The target is a calcineurin-like phosphoesterase domain-containing protein from the bacterial family Prolixibacteraceae, and the sequence shown may be a single domain.

Target sequence: MTVTFDTYREQQLNWLKQEVNSEEFRCAAAKIVVIHMPIIKDKNNWYGMAQLAQHYGPVLHNAGIDLMICRHMHNNLWIGTEKSGFNYPVIVCSNEDFMEVKLDSRRLNFKIRGKESQLVYYQSMVLE

The site lies mostly on strands, including target residues L77 to I79 and V120 to S124, with adjoining loops and the helical E82 and K83.

The binder is a nanobody, numbered sequentially along its chain, and begins without a reliably modelled binding position.

Starting sequence: QVKLEESGGGLVQAGGSLRLSCAASGRTSSIYNVGWFRQTPGKERELVAAIVWSDGHPHYADSVKGRFTISRDNAKSTVYLQMNSLKPEDTAVYYCAARRQFGPYDYWGPGTQVTVSS

A model of the two together, with the target as the first chain:
Amino acid sequence: MTVTFDTYREQQLNWLKQEVNSEEFRCAAAKIVVIHMPIIKDKNNWYGMAQLAQHYGPVLHNAGIDLMICRHMHNNLWIGTEKSGFNYPVIVCSNEDFMEVKLDSRRLNFKIRGKESQLVYYQSMVLE
Amino acid sequence: QVKLEESGGGLVQAGGSLRLSCAASGRTSSIYNVGWFRQTPGKERELVAAIVWSDGHPHYADSVKGRFTISRDNAKSTVYLQMNSLKPEDTAVYYCAARRQFGPYDYWGPGTQVTVSS
Repeated sequence: MTVTFDTYREQQLNWLKQEVNSEEFRCAAAKIVVIHMPIIKDKNNWYGMAQLAQHYGPVLHNAGIDLMICRHMHNNLWIGTEKSGFNYPVIVCSNEDFMEVKLDSRRLNFKIRGKESQLVYYQSMVLE
Repeated sequence: QVKLEESGGGLVQAGGSLRLSCAASGRTSSIYNVGWFRQTPGKERELVAAIVWSDGHPHYADSVKGRFTISRDNAKSTVYLQMNSLKPEDTAVYYCAARRQFGPYDYWGPGTQVTVSS
């Protein structure tokens, strides 16, 4: 099956390439991407995510981002580098919840809370 | 598959202490994180404390920070929740839950009742 890439996404990709090559990005102490859907390599044949992984994934991988944050579906979960298919992990916050991120020394701490502010998920990672 | 079983719940006066235990059995090598949740009737479960299985790094909800301590015993595959300075609002069913590194909390114990009287 031939995969096509629309003009709007091509413009976004060009912007992203310029952004990750900027001095502000290269000098940042932490490089975090916030996006709606996870950009991971997945064996499943979901067309849109495969297209993102093919075109955006390598740019983010080569730019050396530390983390991707996504809001997707109904689960809170962590996808480490051994499963994302790239050199960055992904944390997913359920569409029904919201996430707090705290940097403490060189450790990122993620708390995900339900709509009544109750804690429902915790994850952390060390920045290298 | 992982099996979790809580113990140590009961009735205690305000200001008192209880220690909950969560014994894990089965494929415990798959556990990344163990959490203690609590639930009152009509409300969603709340994660009150969590501990990373491999290194013992703990985390707490603001409502229990300084009063509750989560810990583990590596040799016994057991996680503890020490609850001090208990308040009536801590009254709930407490559940032990576990998750793998790449997933939601999928393994749950049956729960243990904690009741704090004034």

All structures and outcomes here come from computation, and no affinity has been measured. Each variant is built on and compared with the template, the best design so far.

## Positions 32 and 103

What does Y32V+G103R, spanning CDR1 and CDR3, do to the starting design? Predicted affinity is lower, and both mutations are dropped. An aromatic ring is removed and a flexible glycine gains a long, charged side chain, but neither design docks convincingly, so contacts cannot explain the result.

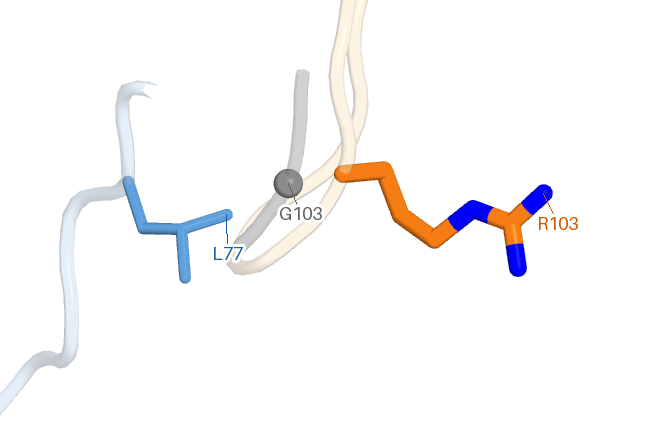
G103R is shown near target L77, with the old side chain gray, the new one orange and target residues blue. Dashes in these pictures mark polar contacts in a single prediction; the text counts only contacts that most of the models share.

## Positions 104 and 105

How does CDR3 take the charged pair P104E+Y105K? This variant also has lower predicted affinity and is set aside. Losing proline's rigidity or tyrosine's ring could matter, but the binding position remains too uncertain to say.

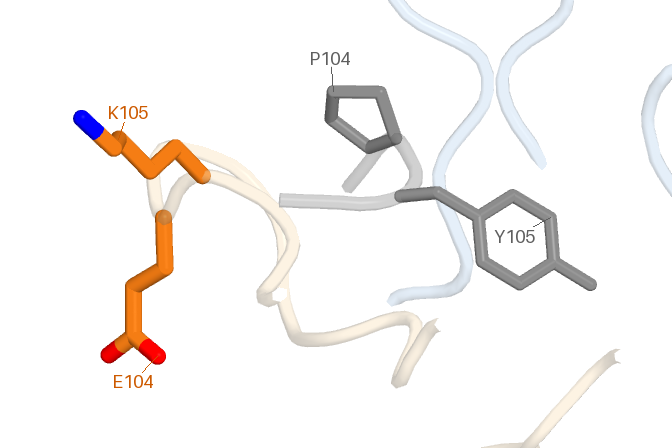
P104E+Y105K is shown with the old binder laid onto the new pose and no target residue close enough to draw.

## Position 99

What happens with R99H in CDR3? Predicted affinity is far higher, and the variant becomes the template. The nanobody now has a defined position, with H99 resting against target Y121 and Q123 and hydrogen bonding to the backbone of target Y122. A compact polar ring probably fits against this strand better than a long, charged arginine.

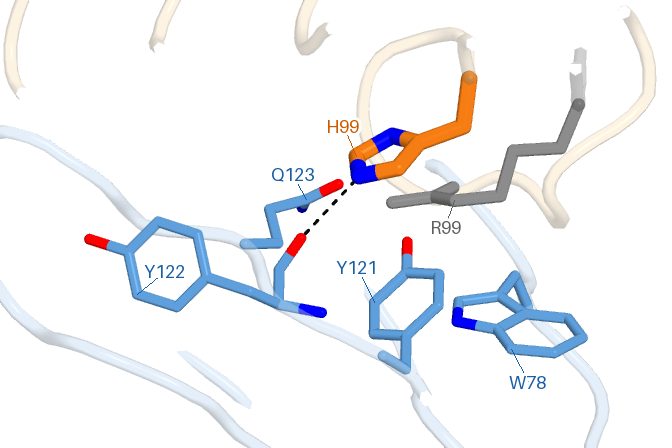
R99H is shown with target W78, Y121, Y122 and Q123.

## Positions 33 and 104

Does N33S+P104M change the picture? It gives higher predicted affinity, and both mutations enter the template.

In CDR1, N33 only grazes target Y122 and Q123, and serine makes no lasting contact. In CDR3, P104 lies against target W78, whereas methionine reaches target N76, L77 and Y121. Binder F102 takes up the W78 contact, and binder H57 gains a hydrogen bond to target Y122. Methionine's flexible, nonpolar chain is a plausible contributor, though the two mutations are not tested separately.

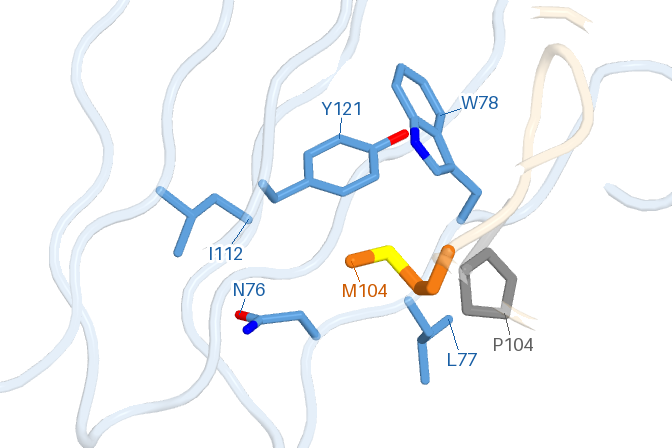
P104M is shown with target N76, L77, W78, I112 and Y121.

## Positions 53 and 101

What comes of two smaller side chains, W53V+Q101N? Predicted affinity comes out lower, so the template stays.

Neither residue at CDR2 position 53 holds a target contact. Q101 hydrogen bonds to target Q123 through its backbone, while asparagine does so through its side chain, and neighbouring binder F102 trades target G80 for M125. The cost might lie in this CDR3 rearrangement or in an indirect role for the tryptophan.

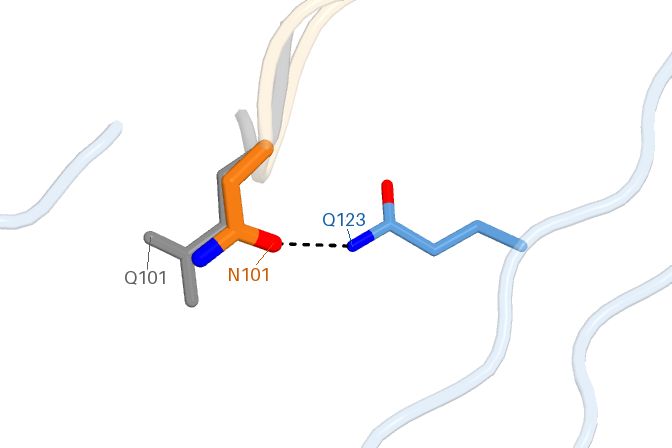
Q101N is shown with target Q123.

## Position 52

What does V52L do in CDR2? Predicted affinity is about the same, and valine is kept. V52 only brushes target R107 and S124, while the longer leucine settles against S124. Extra nonpolar surface beside a small polar residue seems to offer little.

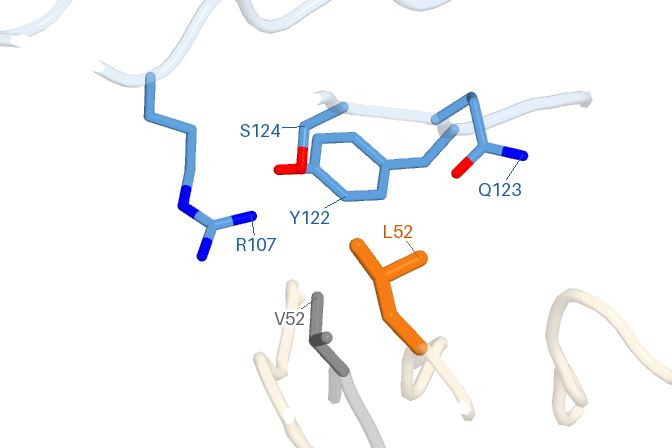
V52L is shown with target R107, Y122, Q123 and S124.

## Positions 28, 52 and 57

How does T28E+V52E+H57Y compare? It leaves predicted affinity essentially unchanged and is not adopted.

CDR1 position 28 stays out of contact. E52 forms hydrogen bonds with target Q123 and S124. In CDR2, tyrosine still leans on target R107 but loses histidine's hydrogen bonds to R107 and Y122. Gains and losses may cancel, especially as glutamate must shed water to make its new bonds.

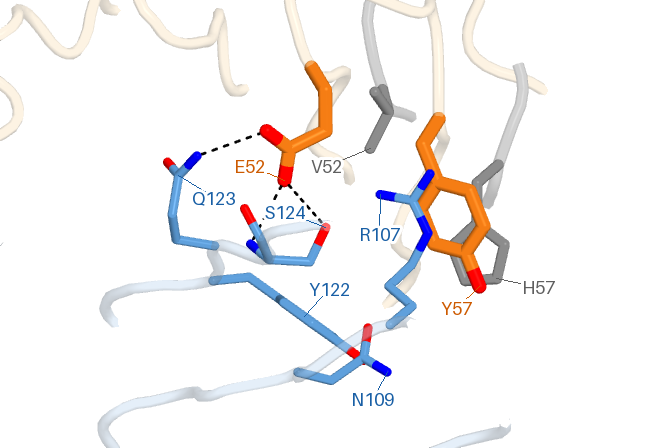
H57Y and V52E are shown with target R107, N109, Y122, Q123 and S124.

## Positions 32, 99 and 103

What is the effect of Y32T+H99F+G103L? Predicted affinity is far lower, and all three are discarded.

Threonine loses Y32's hydrogen bond to the target S124 backbone and scarcely reaches Q123. Phenylalanine cannot make H99's bond to the target Y122 backbone and lies against W78 instead. Leucine loses G103's backbone bond to target Y121 and only skims N76 and L77. Each mutation loosens the hold on the same target strand, so none can be singled out.

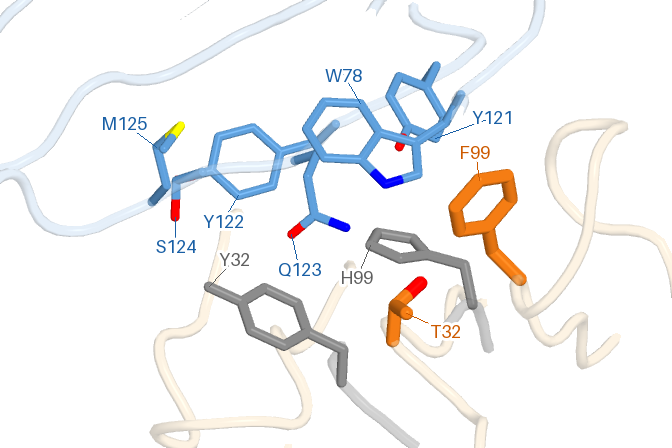
H99F and Y32T are shown with target W78 and Y121 through M125.

## Position 106

Does D106G, at the end of CDR3, make a difference? Predicted affinity hardly moves, and the template keeps aspartate. Neither residue has a lasting target contact, which suggests that the interface does not depend on this charge.

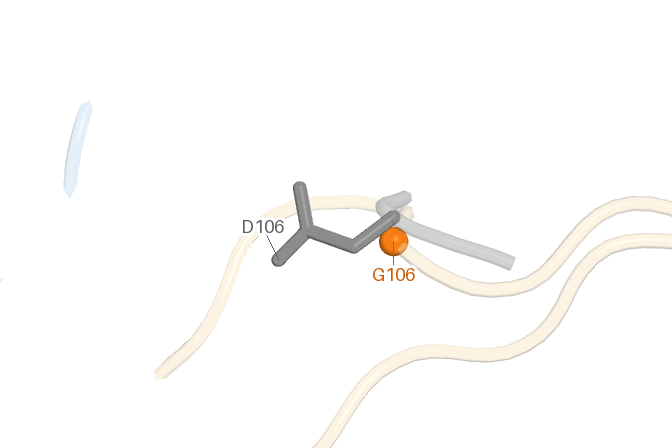
D106G is shown, with no target residue close enough to draw.

## Positions 57 and 103

How does H57E+G103I fare? The pair has lower predicted affinity and is left behind.

Glutamate might seem a natural partner for target R107, yet it only rests against it, without a salt bridge or histidine's hydrogen bonds to R107 and Y122. Isoleucine, like leucine, loses G103's backbone bond to target Y121 and makes only faint contact with N76 and L77. The loop may need glycine's small size or flexibility, although position 103 is never changed alone.

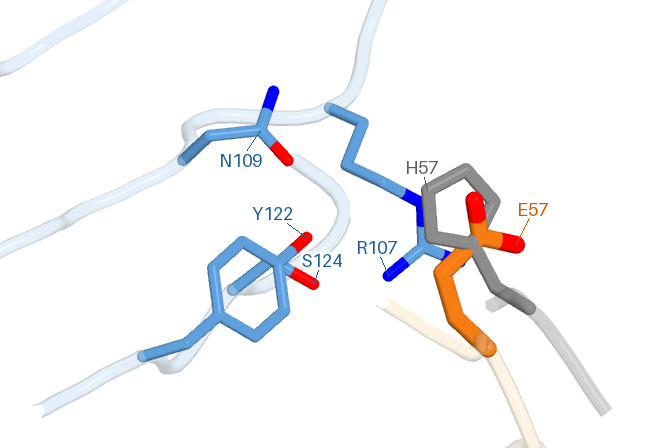
H57E is shown with target R107, N109, Y122 and S124.

## Positions 99 and 102

What follows from replacing two CDR3 rings with H99Q+F102I? The result is lower predicted affinity, so both rings stay.

Glutamine remains against target Y121 and hydrogen bonds to Y121 and Q123, but loses histidine's bond to the Y122 backbone. F102 covers target W78, G80 and P89, whereas isoleucine meets only K83. The new polar contacts may not make up for the lost ring packing.

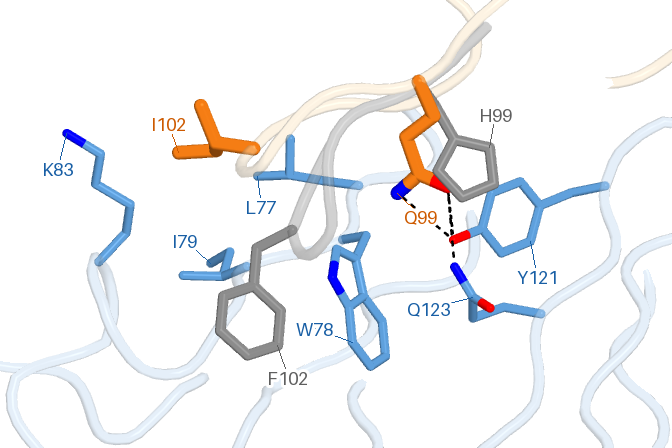
F102I and H99Q are shown with target L77, W78, I79, K83, Y121 and Q123, with the old binder laid onto the new pose.

## Position 59

What about H59Y in CDR2? Predicted affinity stays about level, and histidine remains. Both rings touch target K111 and Y122, and tyrosine also reaches L119. Meanwhile, binder L47 loses contact with target Y121 and binder A50 with Y122, which may offset the added reach.

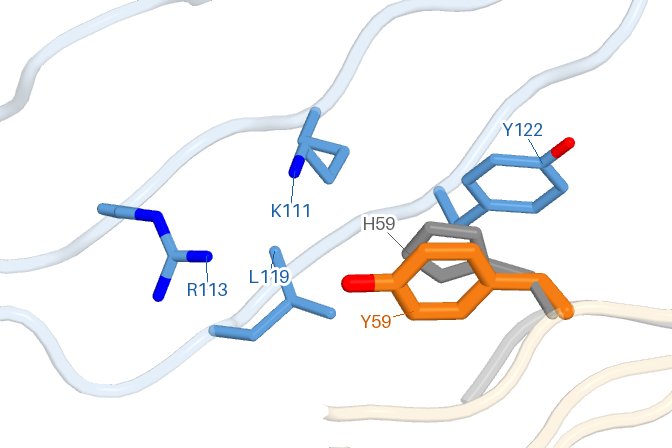
H59Y is shown with target K111, R113, L119 and Y122.

## Position 105

How does the interface respond to Y105Q? Predicted affinity is far lower, and the mutation is rejected.

Y105 in CDR3 lies against target Y121, while glutamine finds no stable partner. The nanobody shifts, and binder Y32 leaves target Q123 and S124 for W78 and E82. Since this is the only mutation, the tyrosine-to-tyrosine contact likely helps hold the whole binder in place.

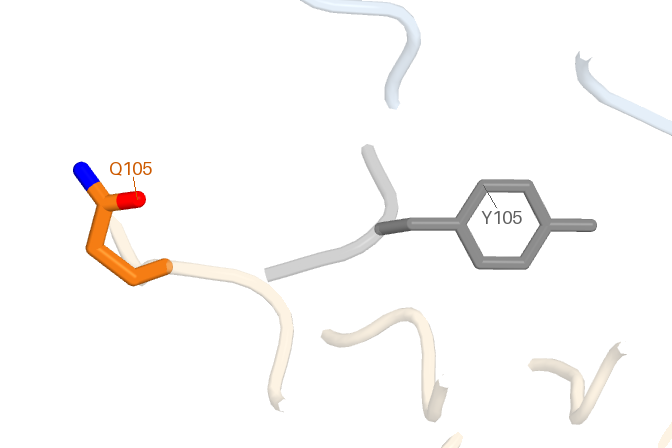
Y105Q is shown with the old binder laid onto the new pose and no target residue close enough to draw.

## Positions 33, 57 and 101

What does S33N+H57F+Q101N bring across the three CDRs? Predicted affinity is higher, and this becomes the template.

The restored N33 hydrogen bonds to the target Y122 backbone, where serine had no contact. F57 gives up histidine's hydrogen bonds but lies against both target R107 and Y122, partners well suited to an aromatic face. N101 trades the bond to target Q123 for a backbone-to-backbone bond with G80 and contact with K83.

The credit cannot be divided. Q101N also appears in a variant with lower predicted affinity, and N33 is absent from an earlier improvement, so their value may depend on context.

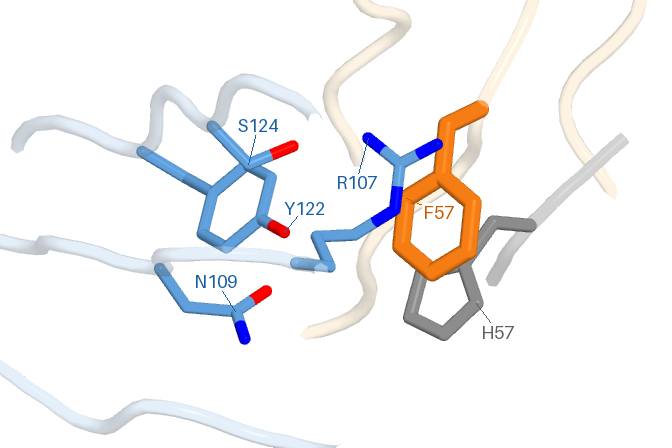
H57F is shown with target R107, N109, Y122 and S124.

## Positions 32 and 105

What happens when Y32F+Y105V replaces two tyrosines? Predicted affinity falls far lower, and the template is retained.

In the template, Y32 touches target W78 and Q123, and Y105 touches target Y121. The variant has no dependable binding position. Losing the ring at 105 is a likely cause, given Y105Q, but the missing hydroxyl at 32 may also count.

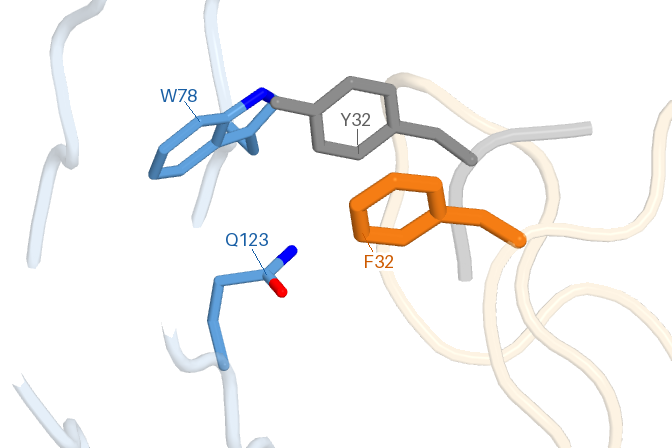
Y32F is shown with target W78 and Q123.

## The design and its target

The best design is the S33N+H57F+Q101N variant, which differs from the start by H57F+R99H+Q101N+P104M. Its predicted affinity is far higher than the starting design's, and its interface is confidently modelled.

Final sequence: QVKLEESGGGLVQAGGSLRLSCAASGRTSSIYNVGWFRQTPGKERELVAAIVWSDGFPHYADSVKGRFTISRDNAKSTVYLQMNSLKPEDTAVYYCAAHRNFGMYDYWGPGTQVTVSS

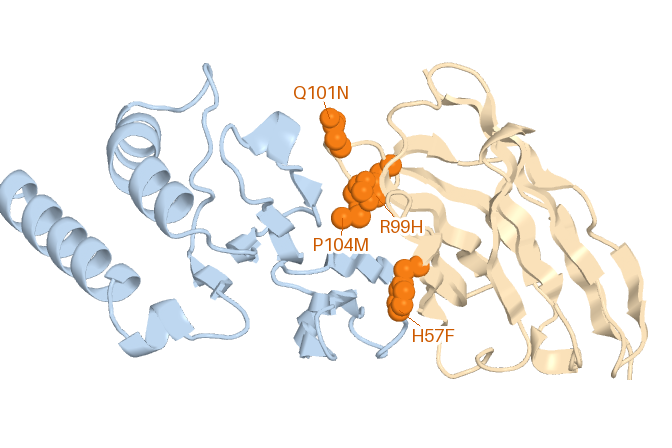
The final complex is shown with the target pale blue, the binder pale orange and side chains that differ from the start as orange spheres.

The predictions favor a binder that surrounds target Y121 and Y122. The clearest preferences, each supported by a single mutation, are histidine at binder position 99 and tyrosine at 105, both against target Y121. Methionine at 104 adds nonpolar contact there, while N33 bonds to the target Y122 backbone and F57 covers Y122 and R107.

Along target L77 to K83, the models favor a large hydrophobic ring at binder position 102, with N101 and G103 making backbone bonds to target G80 and W78. Binder Y32 spans target W78 and Q123. Binder D55's salt bridge to target R107 and framework contacts from F37, E46 and L47 complete the interface, though no variant tests them.

The predictions argue against removing the ring at 105 and, less firmly because those mutations come in groups, against bulk at 103 or replacing Y32, H99 or F102. The changes tried at binder positions 52, 59 and 106 bring no predicted gain, even where they add contacts.